A binder that settles against a β-sheet has to satisfy a mixed surface, where hydrocarbon side chains that are best buried stand beside polar ones that give up water only at a price. The target here, a lipoprotein, offers such a site, made of strands and their adjoining loops, and the binder is a nanobody. Every structure and outcome below is a model's prediction, untested by experiment.

The target sequence is: MKKLLVIAALLSLTACSKVSIENYEKISVGMEKAELEKVLGSADSCEEKTLHTNCVWGNESKNITVTLVSDRVTLFSKKGL

The starting nanobody is: QVQLVESGGGLVQPGGSLRLSCAASGFTISKHGMSWVRQAPGEGFEWVSSIPASGSVTDGDSAKGRFTTSRDDAKNTLYLQMSNLQPEDTGVYYCATLHRDSRGKTKVSWGQGTQVTVSS

In silico complex, binder last:
């Protein structure tokens, strides 16, 4: 019955994403985590492992993934941009 | 199944050279960023260098001027040419890549490492 209200709320959340090709092109290997977060904002999730930390910005269809070793960018990739 | 196998480590004297190899299987290295990382005995991990899927090699501070990272797409192999080695370069050297698993989740894979020992 009130399906339209839920759709409007979901659309407003996606408009604030910094996950874009323009921002992806600003990422450099060797960049410190603090500098990376100035470009992309806080990560949506991070998974800490013994050798590295893997952080993701975005959702399953449109995202940027960055691998950090000792708080430095070592690898990164994009999906859906 | 993604697999990375490092080789080429060994014992060398200060000032010596070694060429490390990272043989990749289960994916095509030319389509993925690749990285070298090392760990000295009793220390944390240190980034050595990376080569992105597109773009130039970027070296960490310890590698600048002494180490060269390259890849051979035909052999699906990443290389680290090390020169002017010093005792502080002693450690286990690992290669790594980002890849997507069967669920589409991006994961990091590491090799088992190869030991480099620089000692007179």
């Amino acid at each position: 019955m009130k399906k339209l209200l839920v759709i409007a709320a979901l659309l407003s959340l996606t408009a604030c994403s910094k996950v874009s090709i323009e921002n992806y092109e600003k990422i450099s290997v060797g960049m410190e985590k603090a500098e990376l977060e100035k470009v992309l904002g806080s990560a949506d999730s991070c998974e800490e492992k013994t050798l590295h930390t893997n952080c993701v910005w975005g959702n399953e269809s449109k995202n940027i993934t960055v691998t950090l070793v000792s708080d430095r960018v070592t690898l990164f990739s994009k999906k859906g941009l | 199944q993604v697999q990375l196998v490092e080789s080429g480590g060994g014992l060398v004297q200060p000032g010596g050279s070694l060429r490390l190899s990272c043989a990749a299987s289960g994916f095509t290295i030319s389509k993925h960023g690749m990285s070298w990382v090392r760990q000295a005995p009793g220390e944390g991990f240190e980034w050595v260098s990376s080569i992105p899927a597109s773009g130039s090699v970027t070296d960490g501070d310890s590698a600048k001027g002494r180490f060269t990272t390259s890849r051979d797409d035909a052999k699906n192999t990443l290389y680290l040419q090390m020169s002017n080695l010093q005792p502080e370069d002693t450690g286990v050297y690992y290669c790594a890549t980002l890849h997507r698993d069967s669920r589409g989740k991006t994961k990091v894979s590491w090799g088992q490492g190869t030991q480099v020992t620089v000692s007179s």

Residues are numbered sequentially along each chain, not by an antibody scheme. Every edit is to the binder and is judged against the baseline, the best design so far.

Round 1 combines S50R and L98S. Ser50, in CDR2, rests on target Val29 and hydrogen-bonds to the backbone of target Thr74, while Leu98, in CDR3, lies against target Leu75 and Phe76. Predicted affinity after these edits is reduced, and the model cannot place the binder reliably. Crowding by arginine or the loss of leucine's nonpolar surface could be responsible.

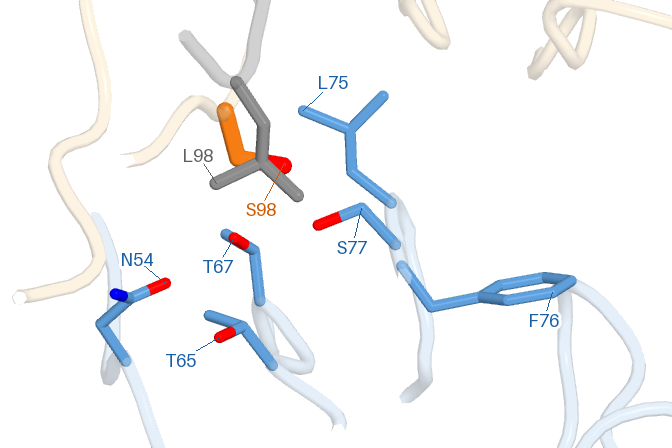
L98S is overlaid on the earlier pose near target Leu75 and Phe76, with the old side chain gray, the new one orange and target residues blue. The close-ups each come from a single predicted structure, whose polar contacts are dashed; only those that persist from model to model count as bonds in the text.

Round 2 makes T106S and V108Y in CDR3, where Thr106 touches target Thr65 and Val108 touches target His52 and Thr67. With these edits, affinity will probably stay put. Ser106 adds a hydrogen bond to target Thr65 and Tyr108 reaches target Leu75, but binder Trp110 loses its hydrogen bond to target His52. Gains and losses may cancel.

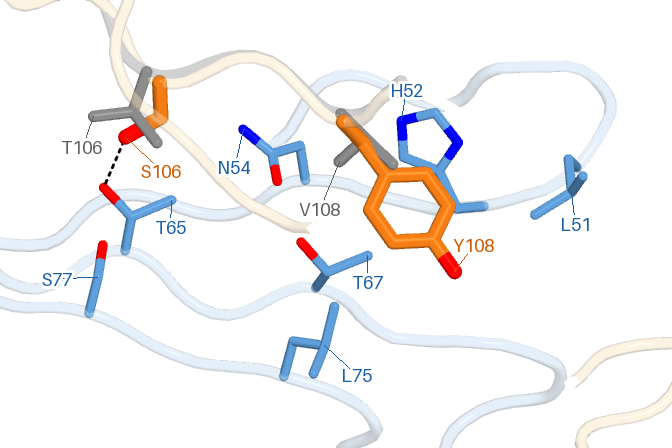
V108Y and T106S are shown with target His52, Thr65, Thr67 and Leu75.

Round 3 pairs S50K, at the serine beside target Val29 and Thr74, with K105R, at a CDR3 lysine with no lasting target contact. The binder is expected to show a large loss in affinity, and no trustworthy pose emerges. The long, charged Lys50 is the likelier cause, since it replaces an interface residue, though the edits are not separated.

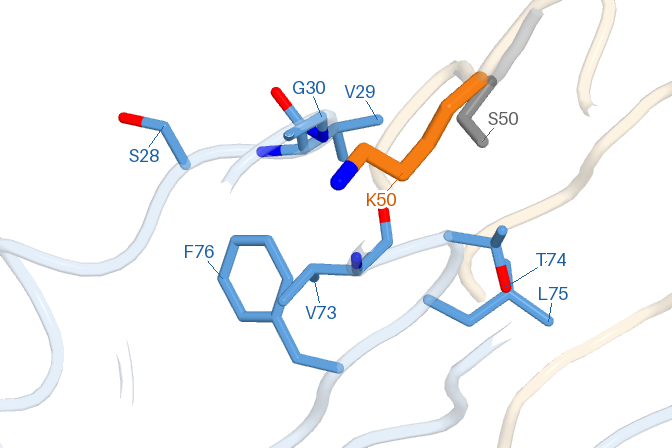
S50K is overlaid on the earlier pose near target Val29 and Thr74.

Round 4 tries S35R in CDR1, where the serine lies against target Leu75. Relative to the baseline, the edit lowers predicted affinity. The binding mode becomes uncertain, plausibly because a bulky cation fits poorly against a leucine.

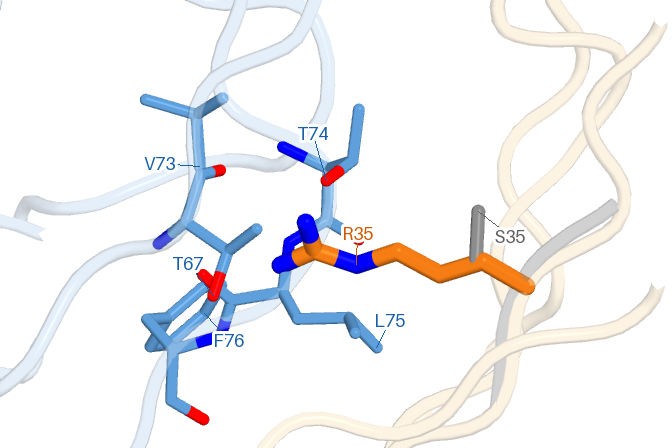
S35R is overlaid on the earlier pose near target Thr74 and Leu75.

Round 5 makes R100V in CDR3. Arg100 hydrogen-bonds to the backbone of target Lys78 and leans on target Lys79, bringing two positive charges together. Modelled affinity after the edit is essentially unchanged. Valine makes no persistent contact, so relief from repulsion may offset the lost bond.

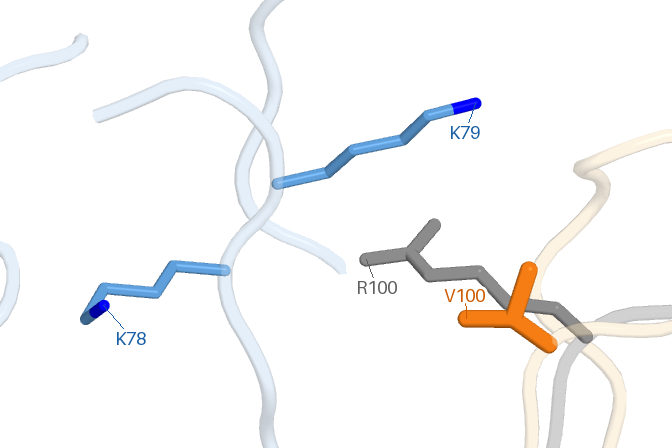
R100V is shown with target Lys78 and Lys79.

Round 6 shortens the valine touching target His52 and Thr67 with V108A. Affinity is predicted to stay about level. Alanine keeps only the histidine contact, and framework Tyr94 picks up target Leu51. Valine's extra methyl groups apparently contribute little.

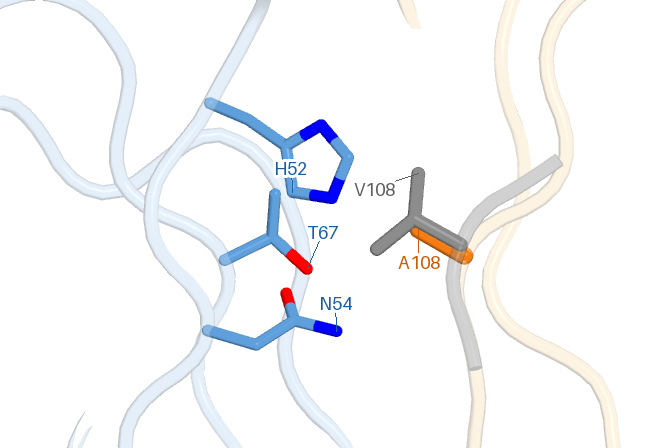
V108A is shown with target His52, Asn54 and Thr67.

Round 7 joins S35N, beside target Leu75, to G104E, at a CDR3 glycine that grazes target Lys79. The binder is expected to lose affinity relative to the baseline, and its placement is unreliable. Asparagine may crowd position 35, as arginine seemed to, or the loop may need glycine's flexibility.

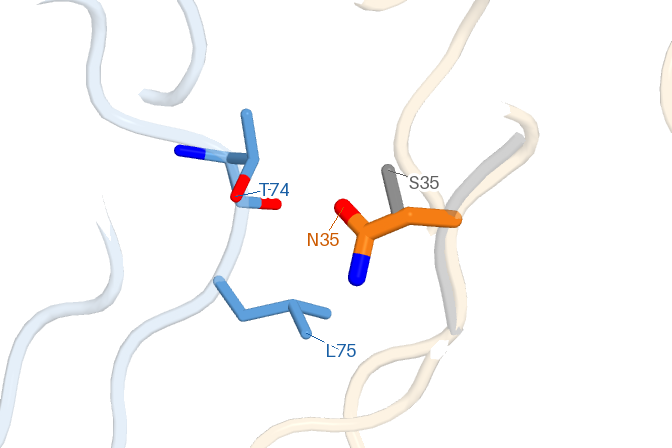
S35N is overlaid on the earlier pose near target Thr74 and Leu75.

Round 8 applies S50L alone, replacing the serine that meets target Val29 and the Thr74 backbone. The edit lowers computed affinity and leaves no dependable pose. Leucine is uncharged, so the difficulty at this position probably involves size or the missing hydroxyl.

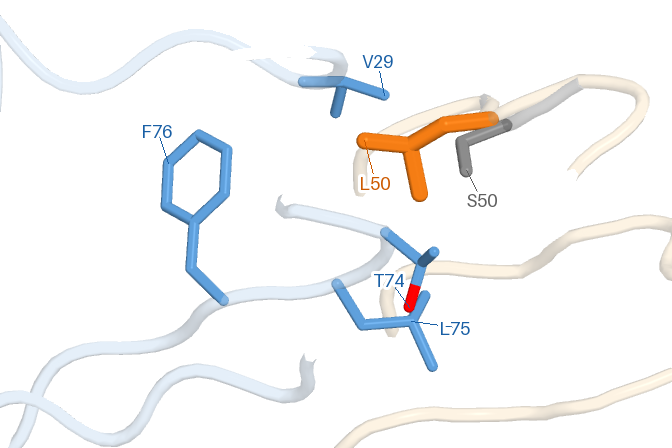
S50L is overlaid on the earlier pose near target Val29, Thr74 and Leu75.

Round 9 makes V108D, again at the valine against target His52 and Thr67. Predicted affinity after the edit is greatly improved. Asp108 forms a salt bridge with target Lys49 and hydrogen-bonds to target His52 and Asn54, while binder Leu98 gains contact with target Thr65 and Ser77. A short carboxylate evidently suits polar neighbors that valine could not bond with. V108D enters the baseline.

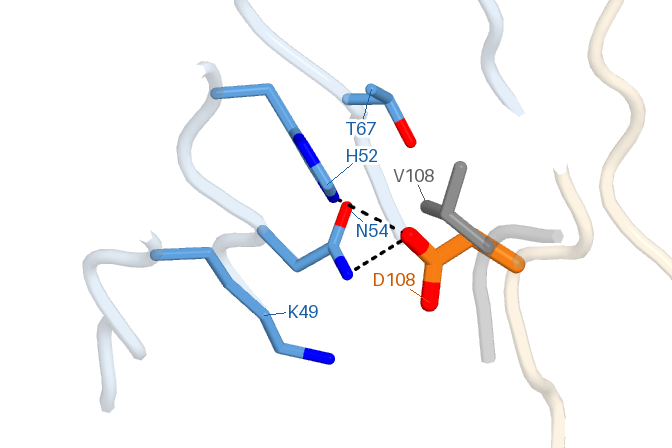
V108D is shown with target Lys49, His52 and Asn54.

Round 10 combines P52Q, at a CDR2 proline with no steady target contact, and D108V, at the aspartate bonded to target Lys49, His52 and Asn54. Affinity will probably decrease. Gln52 only brushes target Val29, and Val108 returns to simple packing on target His52 and Thr67. Undoing the polar network is the likely cost.

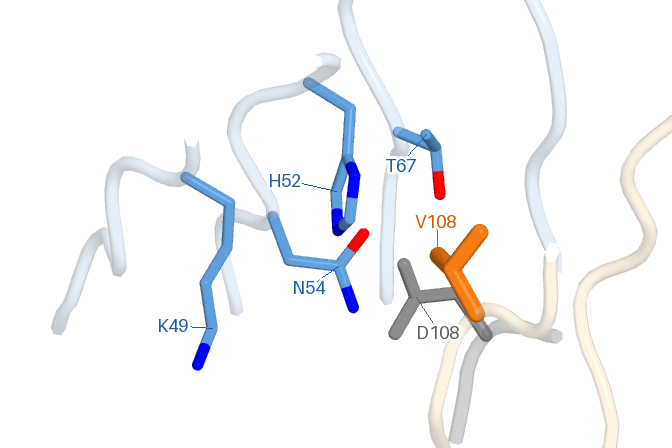
D108V is shown with target Lys49, His52, Asn54 and Thr67.

Round 11 makes S50D, beside target Val29 and Thr74, and D108E, which lengthens the acid facing target Lys49, His52 and Asn54. The binder is predicted to suffer a large loss in affinity, with no credible pose. Asp50 may bury an unpaired charge, and Glu108 may overshoot its partners. As other replacements of Ser50 also fare badly, this says little about glutamate itself.

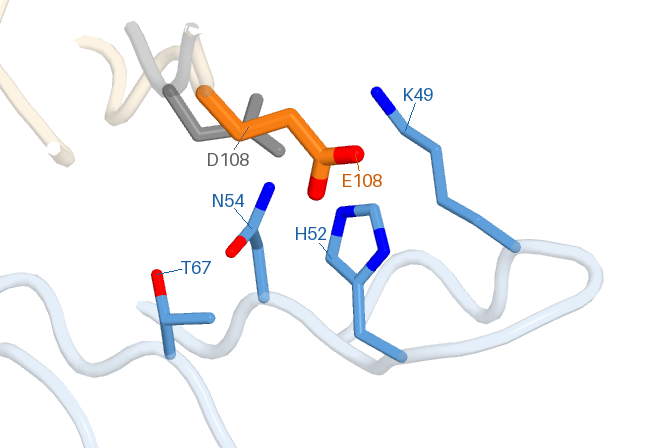
D108E is overlaid on the earlier pose near target Lys49, His52 and Asn54.

Round 12 reverses a charge with K105E, where the lysine now grazes target Glu60. The edit keeps predicted affinity near baseline. Glu105 sits close to that like charge without evident penalty, perhaps because water screens this edge of the interface.

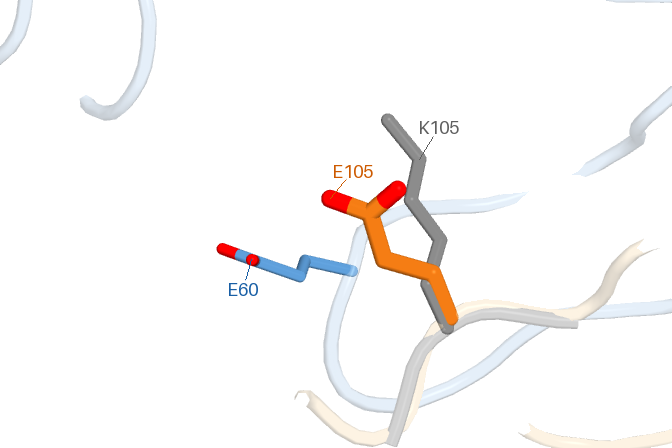
K105E is shown with target Glu60.

Round 13 pairs A96L, at a CDR3 alanine lightly touching target Leu75, with D108Y, at the aspartate bonded to target Lys49, His52 and Asn54. Computed affinity is sharply reduced, and the model settles on no convincing pose. Tyrosine was accommodated in round 2, but here it removes the carboxylate, and Leu96 may add crowding.

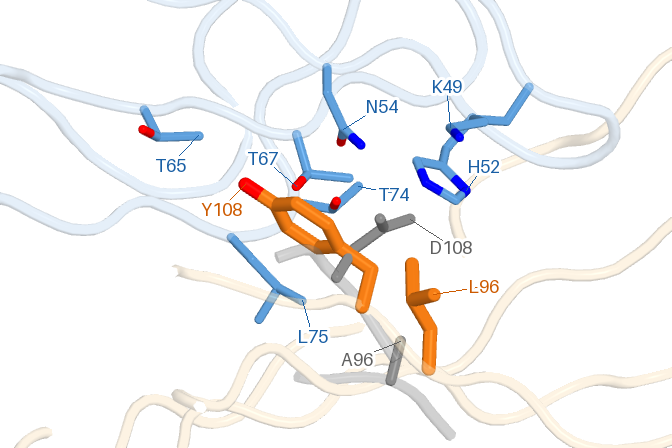
D108Y and A96L are shown with target Lys49, His52, Asn54 and Leu75.

Round 14 combines P52Q, at the proline with no steady contact, and R100L, at the arginine against target Lys78 and Lys79. Affinity will probably increase. Gln52 just reaches target Phe76, and Leu100 just reaches target Lys79. Removing charge repulsion may help, but R100V did that without benefit, so the contacts do not explain the gain and neither edit can claim it. Both are carried forward.

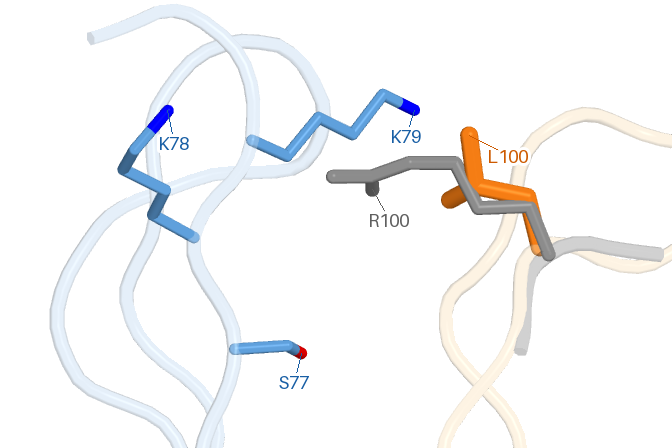
R100L is shown with target Ser77, Lys78 and Lys79.

Round 15 tests D108A. In this baseline, Asp108 hydrogen-bonds to target His52 and Asn54, though the salt bridge is no longer seen. The binder is expected to show a loss in affinity. Alanine merely touches the histidine, and binder Leu98 loses target Thr65 and Ser77. Aspartate thus seems both to supply hydrogen bonds and to help seat CDR3.

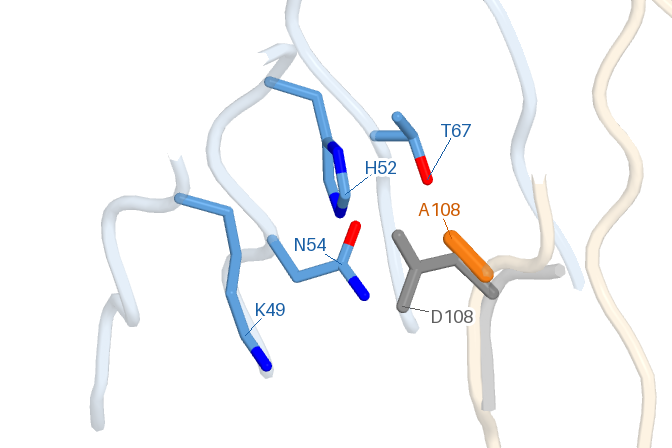
D108A is shown with target Lys49, His52 and Asn54.

Round 16 makes L98F, at the leucine nested among target Thr65, Leu75, Phe76 and Ser77. Against the baseline, the edit greatly lowers predicted affinity, and the pose becomes unreliable. Both side chains are nonpolar, which suggests that the rigid ring is the wrong size or shape for the space.

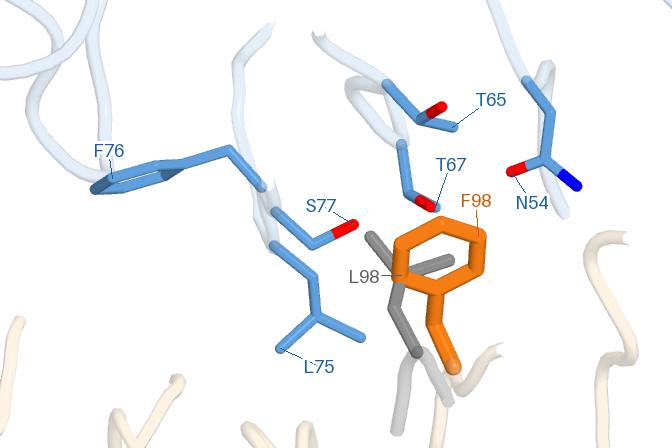
L98F is overlaid on the earlier pose near target Thr65, Leu75, Phe76 and Ser77.

Round 17 repeats L98F in that same pocket and adds R103S, at a CDR3 arginine with no regular target contact. Modelled affinity is again sharply reduced, with no dependable pose. Phenylalanine alone suffices to explain this, and Ser103 does not rescue it.

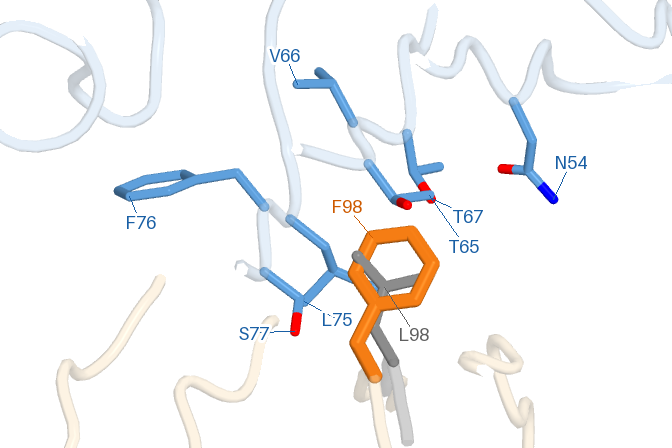
L98F is overlaid on the earlier pose near target Thr65, Thr67, Leu75 and Phe76.

Round 18 makes G33L in CDR1, where the glycine scarcely meets target Leu75. Affinity is predicted to increase greatly. Leu33 nestles against target Val29, Leu75 and Phe76, probably covering nonpolar surface that glycine left open. The hydrogen bond to the target's Thr74 backbone passes from binder Ser50 to Ser35, and binder Thr58 loses touch with target Val29. G33L joins the baseline.

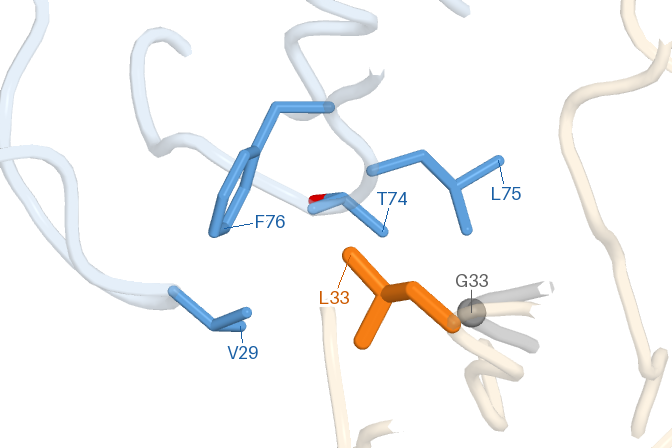
G33L is shown with target Val29, Leu75 and Phe76.

Round 19 combines L98M, among target Thr65, Leu75, Phe76 and Ser77, with D108S, at the aspartate bonded to target His52 and Asn54. The binder is expected to lose affinity relative to the baseline. Met98 keeps leucine's contacts and adds target Val66 and Thr67, but Ser108 only skims its neighbors. The lost hydrogen bonds are the likelier cause, as with D108A, although methionine is not tested alone.

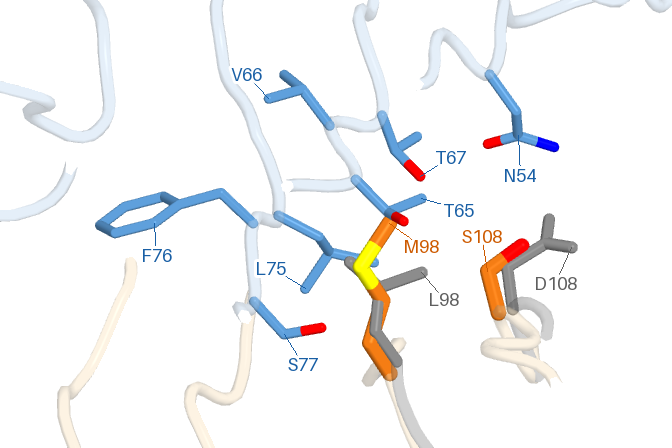
L98M and D108S are shown with target Asn54, Thr65, Thr67, Leu75 and Phe76.

The best design is that of round 18, carrying G33L, P52Q, R100L and V108D. Its interface is modelled with confidence, and its predicted affinity is far above that of the start.

Its sequence is: QVQLVESGGGLVQPGGSLRLSCAASGFTISKHLMSWVRQAPGEGFEWVSSIQASGSVTDGDSAKGRFTTSRDDAKNTLYLQMSNLQPEDTGVYYCATLHLDSRGKTKDSWGQGTQVTVSS

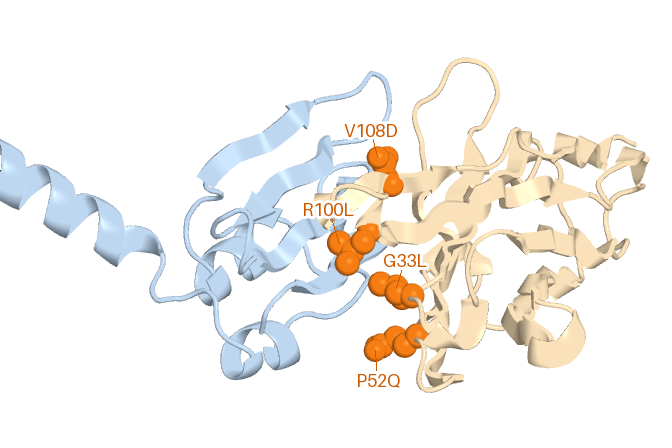
The final complex is shown with the target pale blue, the binder pale orange and the side chains that differ from the start as orange spheres.

For this target, the predictions favor leucines at binder positions 33 and 98, covering the target's Val29, Leu75 and Phe76, and an aspartate at 108 to hydrogen-bond with the target's His52 and Asn54. They favor keeping the small serines at 35 and 50, beside target Thr74, Leu75 and Val29. Framework Phe45, Trp47 and Trp110, never varied here, supply aromatic contacts, Phe45 with target Leu51 and Val69, Trp47 with target Val29, Gly30 and Thr74, and Trp110 with target His52. Gln52 and Leu100 on the binder are favored as a pair, while position 105 tolerates either charge. The changes to avoid, by these predictions, are larger or charged side chains at 35 and 50, phenylalanine at 98, and giving up the aspartate at 108.